# Reading a minibinder's interface with an Asp/Glu/hydantoin racemase

A histidine sits on a helix beside an accessible β-strand in our target, an Asp/Glu/hydantoin racemase from the Terrabacteria group. What should a 63-residue minibinder place against such a surface?

Target sequence: MNQTTRTIGVLHTGAFLTSNFNELFAEILPDYAVANVVDESLIQRTIEAGHLTARTRRRVAQHLFCLEDLGVEALLVTCSSIGPAVDATRPMLEVPALRVDAAMAARAVSIGPRIGVLATLETTLAPTATMIREQATAVGADVTVDERVCEGAYEAVKSGDVERHDLIVSQGLEDLASKVDVVVLSQASMARSAELLESLGNLPPILTSPRLGVEALRDLLTEAP

Starting binder: MKKITTVIVILWYFDDDDDDDDDDEIYVKIIFRDSDGDEKRIIIKVQSINDYIPVFKKVFKKL

This is the structural model for those sequences.
Amino acid sequence: MNQTTRTIGVLHTGAFLTSNFNELFAEILPDYAVANVVDESLIQRTIEAGHLTARTRRRVAQHLFCLEDLGVEALLVTCSSIGPAVDATRPMLEVPALRVDAAMAARAVSIGPRIGVLATLETTLAPTATMIREQATAVGADVTVDERVCEGAYEAVKSGDVERHDLIVSQGLEDLASKVDVVVLSQASMARSAELLESLGNLPPILTSPRLGVEALRDLLTEAP
Amino acid sequence: MKKITTVIVILWYFDDDDDDDDDDEIYVKIIFRDSDGDEKRIIIKVQSINDYIPVFKKVFKKL
């Protein structure tokens, strides 16, 4: 006889993210089944508009309500660009809803006052930087946030030129790293460039969101009321 | 016997020259995976974003 299945709900804006996150869920939350929704139009429309529109915020809310209605215990949203829609929806949900980058932002604030944010998309950069500043305010920390977009990197990877993407990201990381106490990578695709530079031994901590976000979700779920 | 551990619902939209609304053709790909890593896939066409909810609930009941 099977017991009642405990379930988490996850909203992605890229199908390629599902395998990485599913591996993390299997490792960190093995007792949970995972209900994933992927809607790439959320990020596509945000890029086209240059910002998170009201219509896209509404669609994010619709997906979160759908996942809640399935009986999930918590929600995770894995896209930084749509993160503000999670905040706007949270008061209407009866389950917790986490932005995947919230734990990363809190971690960055705890490491030091000079925080660099590196992105390949302008629409990812601003929400990530805002979240870091909000986390700093919440704990009374005085931080500076140095925001950088790796111009050309997103177009390179979109066209299949992974080598040029990695080069541009590496250059941005190298320049920023000497000026800050911690670097935050707004997009998971940027982590390979950090790994390539790590052998130099001069990098501040470099944070990405997937593992920290799933660990935060685990911590939330295991603190049971 | 196998326990389903993962369900993935992927939406994609085909633009019909309309503005921005639920007029778009919407396809839903549902992938479910058991604890052994075996996958099963179905694809359906829906009229609006909310129409995938009953299908997702039917598949989800097997979790």

Every structure here is computed, and every outcome comes from comparing predicted interfaces, with nothing measured.

At the start, the binder's first strand pairs with target Val34, Asn36 and Val38 through backbone hydrogen bonds. Its helix lies against target His63, Cys66 and Leu70, and its acidic loop reaches target Arg45 and Arg55. All mutations are in the binder, and we compare each mutant with the reference, the best design so far.

## Isoleucine 8 to arginine, isoleucine 49 to leucine

Problem: Suppose these two mutations were present. Would this design become a poorer binder?

Solution: Yes, a poorer one is predicted. On the first strand, Arg8 keeps isoleucine's contacts with target Thr18 and Asn36 and adds a hydrogen bond to Thr18. On the helix, Leu49 still meets target Arg59 and His63, adding Gln62. These contacts do not explain the decline. The starting design remains the reference.

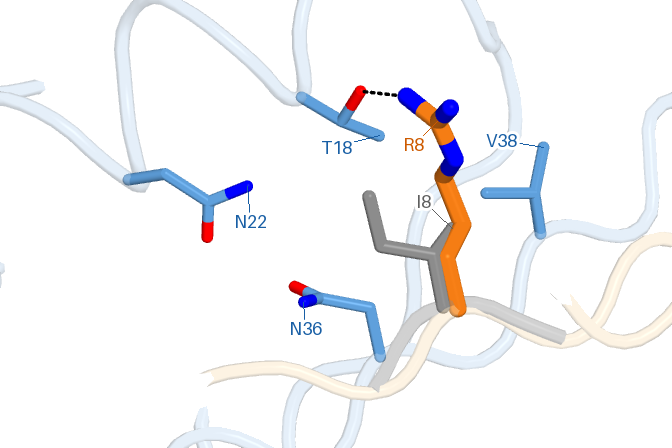
Isoleucine 8 (gray) to arginine (orange), with target Thr18, Asn22, Asn36 and Val38 in blue. Each close-up shows one of several predicted models, with close polar atoms joined by dashes; the text counts only contacts that most of the models share.

## Leucine 11 to arginine, aspartate 20 to arginine, lysine 57 to glutamate

Problem: Is this mutant worth synthesizing if our goal is tighter binding?

Solution: No, it is predicted to bind worse, and it cannot be placed reliably on the target. In the reference, binder Leu11 pairs with target Val38 and rests against His63, binder Asp20 grazes target Arg55, and binder Lys57 meets target Asp69 and Leu70. Both charge reversals could bring like charges together, while Arg11 puts charge into a packing position. Any of these may contribute, and we keep none.

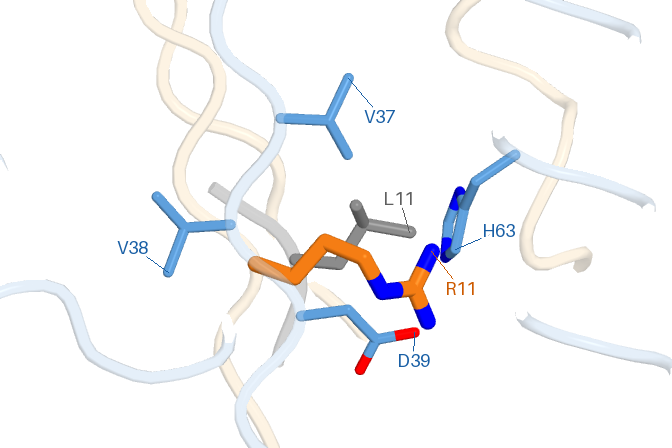
Leucine 11 to arginine, beside target Val37, Val38, Asp39 and His63.

## Isoleucine 49 to leucine, leucine 63 to phenylalanine

Problem: What would you expect if this pair were tested against the target?

Solution: Expect roughly unchanged binding. Binder Leu49 keeps target His63 and trades Arg59 for Gln62. At the binder's tail, Phe63 loses leucine's contact with target Ala33 and its backbone hydrogen bond to target Thr5, suggesting that these matter little. The reference stands.

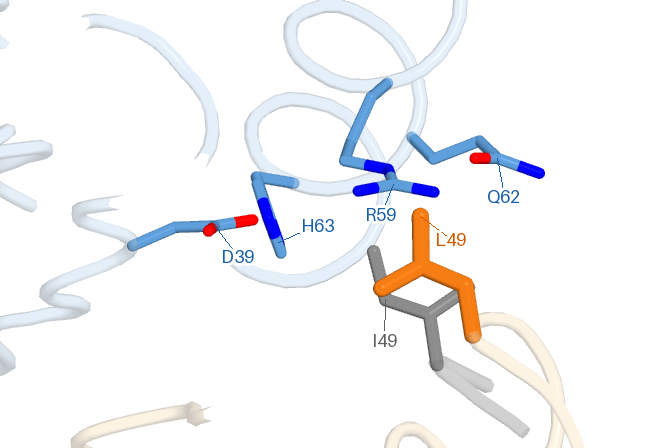
Isoleucine 49 to leucine, near target Asp39, Arg59, Gln62 and His63.

## Isoleucine 53 to arginine, phenylalanine 56 to asparagine

Problem: We are deciding whether to order this mutant. Does it bind better or worse than the reference?

Solution: Far worse; predicted binding drops sharply, and no dependable bound arrangement emerges. In the reference helix, Ile53 covers target Cys66, and Phe56 lies against target Ala35, Leu67 and Leu70. Charged and polar replacements probably suit this greasy patch poorly, though we cannot separate their effects. We discard both.

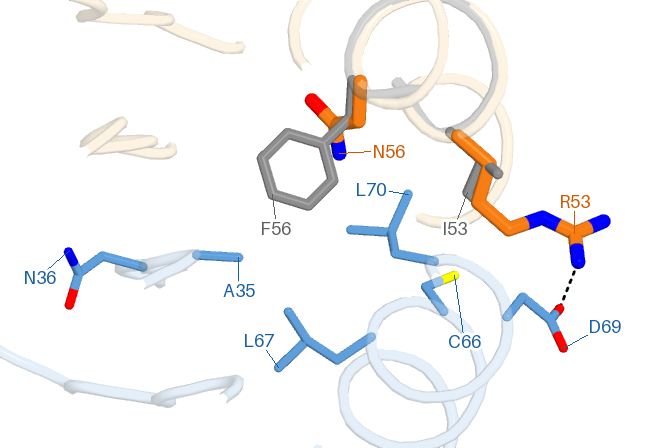
Phenylalanine 56 to asparagine and isoleucine 53 to arginine, with target Ala35, Cys66, Leu67 and Leu70.

## Arginine 33 to glutamine, isoleucine 49 to glutamine, tyrosine 52 to arginine

Problem: Suppose we made all three mutations. Would binding suffer?

Solution: Yes, severely, according to the prediction, which leaves the binder's position uncertain. In the reference, second-strand Arg33 only brushes target Asn22. Binder Ile49 and Tyr52 both touch target His63, with the tyrosine also hydrogen-bonding to it and reaching Cys66. Losing nonpolar surface here, and adding positive charge near target Arg59, may unsettle the helix. The reference is unchanged.

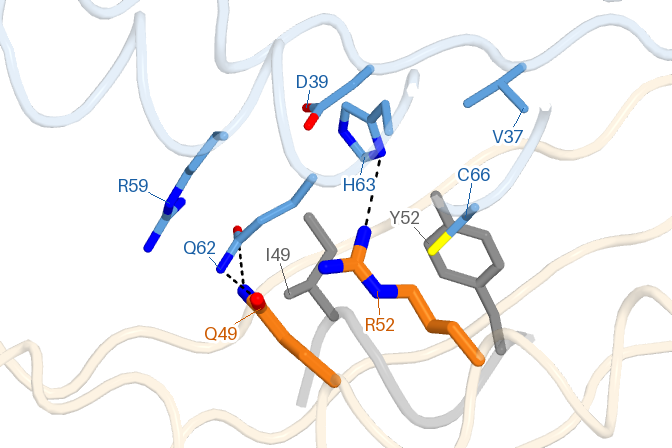
Tyrosine 52 to arginine and isoleucine 49 to glutamine, with target Val37, Arg59, His63 and Cys66.

## Isoleucine 4 to tryptophan, valine 7 to isoleucine

Problem: If we want tighter binding, is this pair worth making?

Solution: Probably not; predicted binding looks unchanged. Binder Ile4 hardly reaches target Ala33, whereas tryptophan spreads across target Thr7, Ala33 and Val34, to no evident net benefit. Binder Ile7 keeps valine's hydrogen bonds to target Val34 and Asn36, as we might expect of bonds made by the backbone. Neither mutation is kept.

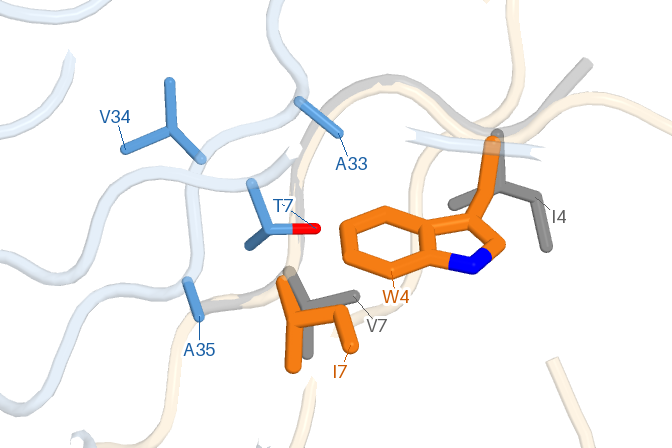
Valine 7 to isoleucine and isoleucine 4 to tryptophan, with target Thr7, Ala33, Val34 and Ala35.

## Threonine 6 to serine, tyrosine 52 to leucine

Problem: What would you expect with these two mutations in place?

Solution: Expect stronger binding, probably. Binder Thr6 only skims target Asn22, Val34 and Asn36, while serine settles against Val34. Binder Leu52 gives up tyrosine's hold on target His63 and Cys66 and finds no steady partner, so that hydrogen bond to His63 appears dispensable. Binder Ile49 gains target Gln62, but several other helix contacts disappear, leaving the improvement largely unexplained. This mutant becomes the reference.

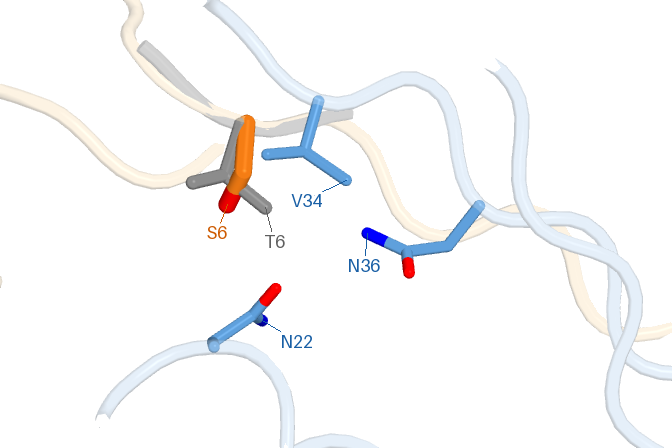
Threonine 6 to serine, beside target Asn22, Val34 and Asn36.

## Valine 9 to tyrosine, leucine 11 to serine

Problem: Before we order this mutant, does it bind better or worse than the reference?

Solution: Far worse in the prediction, with no trustworthy placement on the target. Binder Val9 and Leu11 normally pair with the backbone of target Asn36 and Val38. A bulky tyrosine may crowd that pairing, while serine is probably too short to replace leucine against target His63. We keep neither.

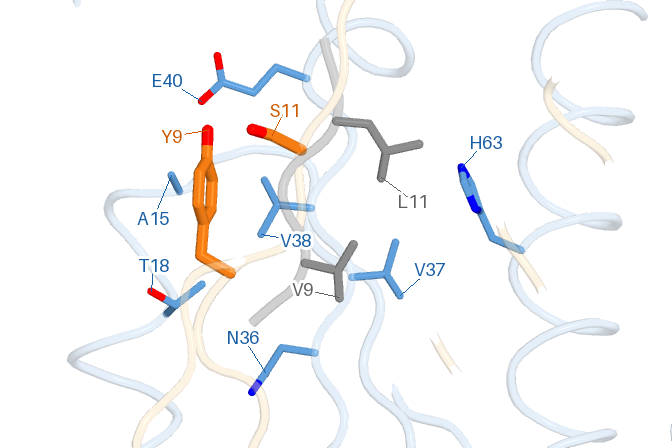
Valine 9 to tyrosine and leucine 11 to serine, overlaid on the reference's bound position, with target Asn36, Val37, Val38 and His63.

## Threonine 5 to valine, isoleucine 8 to glutamine

Problem: Suppose the first strand carried both mutations. Would we have a poorer binder?

Solution: No, it is predicted to be about as good as before. Binder Val5 preserves the backbone bond to target Val34. Binder Gln8 still touches target Thr18 and Asn36, adding a hydrogen bond to Thr18 and contact with Val38. Other contacts come and go. Position 8 seems to tolerate a neutral polar side chain, but the reference stays.

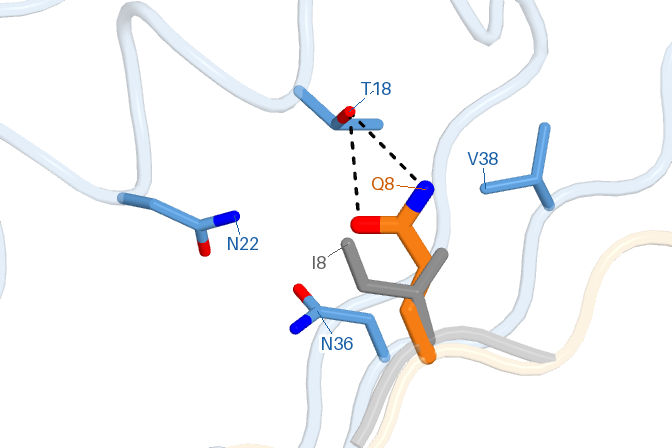
Isoleucine 8 to glutamine, among target Thr18, Asn22, Asn36 and Val38.

## Valine 9 to isoleucine, tyrosine 13 to tryptophan, lysine 62 to asparagine

Problem: Would synthesizing this mutant be a good route to tighter binding?

Solution: No, it is expected to bind worse. Binder Ile9 maintains the strand pairing. Binder Trp13 keeps tyrosine's contacts with target Asp39, Ser41 and Arg59 and adds a hydrogen bond to Ser41. Binder position 62 has no lasting target contact either way, and binder Leu63 leaves target Ala33. Little here explains the decline, and we drop all three mutations.

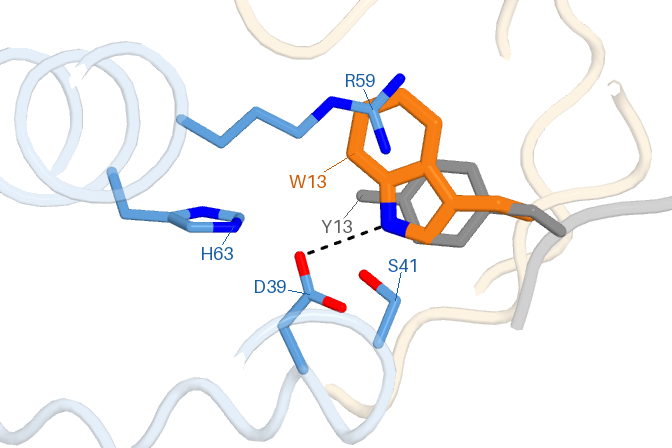
Tyrosine 13 to tryptophan, with target Asp39, Ser41, Arg59 and His63.

## Isoleucine 8 to threonine, tyrosine 13 to alanine

Problem: What should we expect if both mutations are applied?

Solution: Expect binding to stay about level. Binder Thr8 loses target Thr18 but hydrogen-bonds to Asn36, and binder Ala13 loses all of tyrosine's steady contacts. Among other shifts, binder Ile10 gains target Ala15. Either the tyrosine contributes little or the new contacts compensate. We retain the reference.

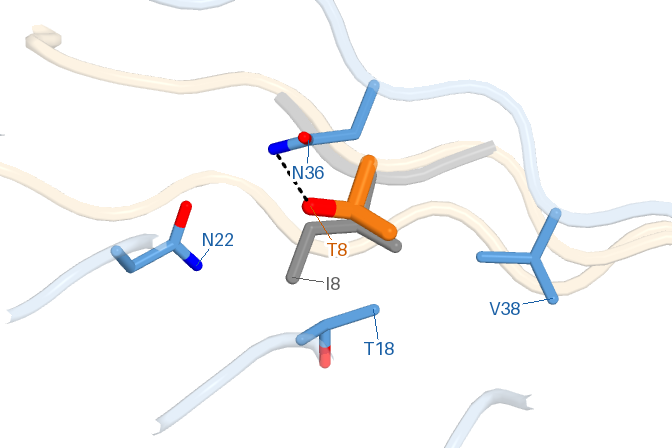
Isoleucine 8 to threonine, near target Thr18, Asn22, Asn36 and Val38.

## Aspartate 20 to leucine, isoleucine 53 to valine

Problem: We are considering an order for this mutant. Is it better or worse than the reference?

Solution: Better; predicted binding improves. In the binder's loop, Asp20 has no stable partner, whereas leucine lies against target Arg59. Arginine has a hydrocarbon stem, which may explain why a nonpolar neighbor fits. The shorter binder Val53 now only grazes target Cys66. Binder Ser6 and Tyr13 gain hydrogen bonds to target Asn36 and Arg59, respectively, while binder Asp21 loses its salt bridge to target Arg55. We carry both mutations forward without crediting either alone.

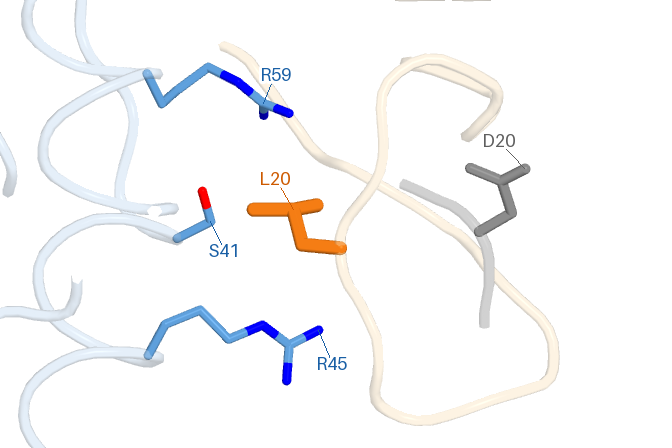
Aspartate 20 to leucine, with the earlier binder overlaid on the new arrangement near target Ser41, Arg45 and Arg59.

## Valine 9 to isoleucine, valine 28 to isoleucine, lysine 57 to arginine

Problem: Suppose these three mutations were present. Would the binder be poorer for it?

Solution: No, a better binder is predicted. Binder Lys57 just brushes target Leu70, but arginine hydrogen-bonds to the backbone of target Asp69. Binder Ile9 keeps the strand pairing, and position 28, on the second strand, still has no steady target contact. The whole binder shifts, bringing its Ile4 onto target Phe25 and Ala26 and its Thr5 onto target Ala33, while some helix contacts lapse. Ile9 also appears in an earlier rejected mutant, so it is no guarantee of improvement. All three enter the reference.

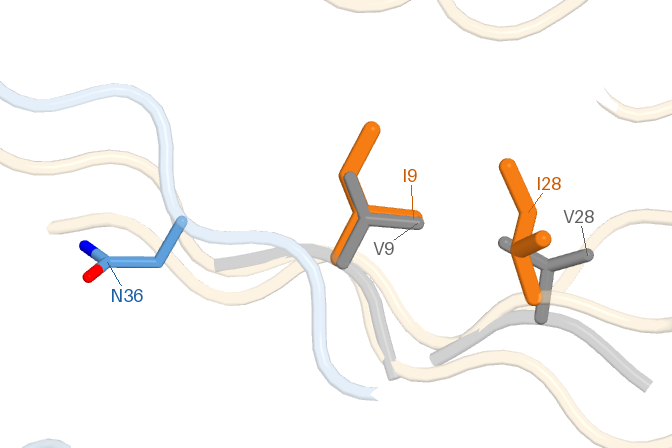
Valine 9 to isoleucine and valine 28 to isoleucine, with target Asn36.

## Aspartate 19 to glycine, leucine 20 to aspartate, glutamate 25 to proline

Problem: Is this loop mutant worth synthesizing for tighter binding?

Solution: No, its modelled binding is worse. In the reference, Leu20 touches target Arg45 and makes a backbone hydrogen bond to Arg59. Aspartate instead forms a salt bridge with Arg45 and a backbone bond to Arg55. Binder positions 19 and 25 go from no steady contact to little or none. Glycine and proline may reshape the loop, and the recently gained contacts of binder Ile4 and Thr5 vanish, perhaps outweighing the salt bridge. The reference holds.

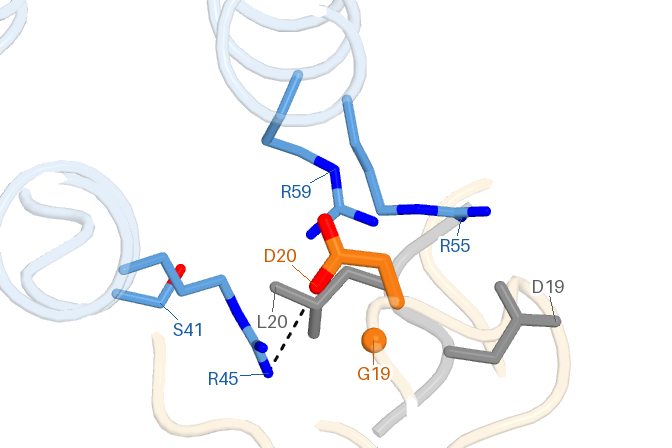
Leucine 20 to aspartate and aspartate 19 to glycine, with target Ser41, Arg45, Arg55 and Arg59.

## Aspartate 16 to glycine, valine 59 to alanine

Problem: What would you expect from testing this pair against the target?

Solution: Expect weaker binding, most likely. Neither binder position, 16 in the loop or 59 in the helix, steadily touches the target before or after. Yet binder Ile4 again leaves target Phe25 and Ala26, and binder Thr5 leaves target Ala33. The effect may be indirect, through loop flexibility or the binder's own packing. We reject both mutations.

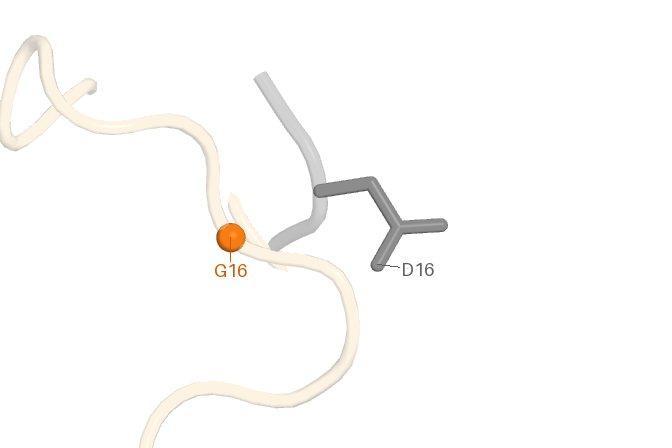
Aspartate 16 to glycine, with the earlier binder overlaid on the new arrangement and no target residue near enough to show.

## What does this target want?

The best design combines threonine 6 to serine, valine 9 to isoleucine, aspartate 20 to leucine, valine 28 to isoleucine, tyrosine 52 to leucine, isoleucine 53 to valine and lysine 57 to arginine. It is predicted to bind far better than the start, with a confidently modelled interface.

Final binder: MKKITSVIIILWYFDDDDDLDDDDEIYIKIIFRDSDGDEKRIIIKVQSINDLVPVFRKVFKKL

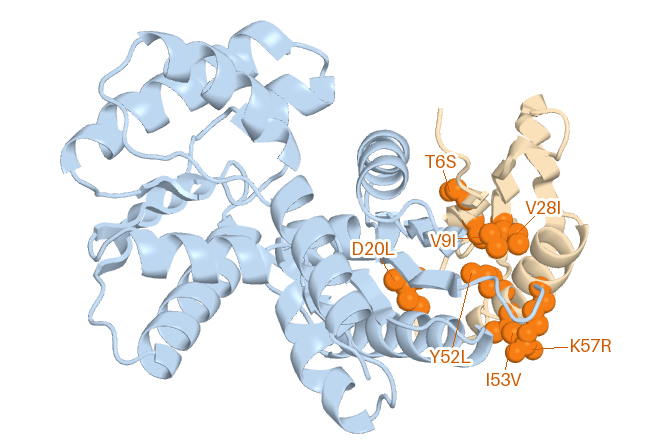
The final complex, with the target pale blue, the binder pale orange and side chains that differ from the start as orange spheres.

The predictions favor a binder strand whose positions 5, 7, 9 and 11 pair with target Val34, Asn36 and Val38, with branched aliphatic side chains at 9 and 11. They also favor a nonpolar helix face: binder Ile49 against target His63, Leu52 against Val37, Val53 against Cys66, and Phe56 and Phe60 around Ala35. At its edge, binder Arg57 reaches the backbone of target Asp69.

In the favored loop, binder Asp18 and Asp21 form salt bridges with target Arg45 and Arg55, with a leucine at position 20. Binder positions 8 and 13 seem to accept smaller residues.

The predictions argue against combinations that put polar or charged residues on the helix face, crowd position 9 while trimming 11, or introduce glycine into the loop. Because the mutations come in groups, each of these lessons is an inference. Above all, the predictions favor preserving the paired strand and the nonpolar packing beside it over adding one more hydrogen bond.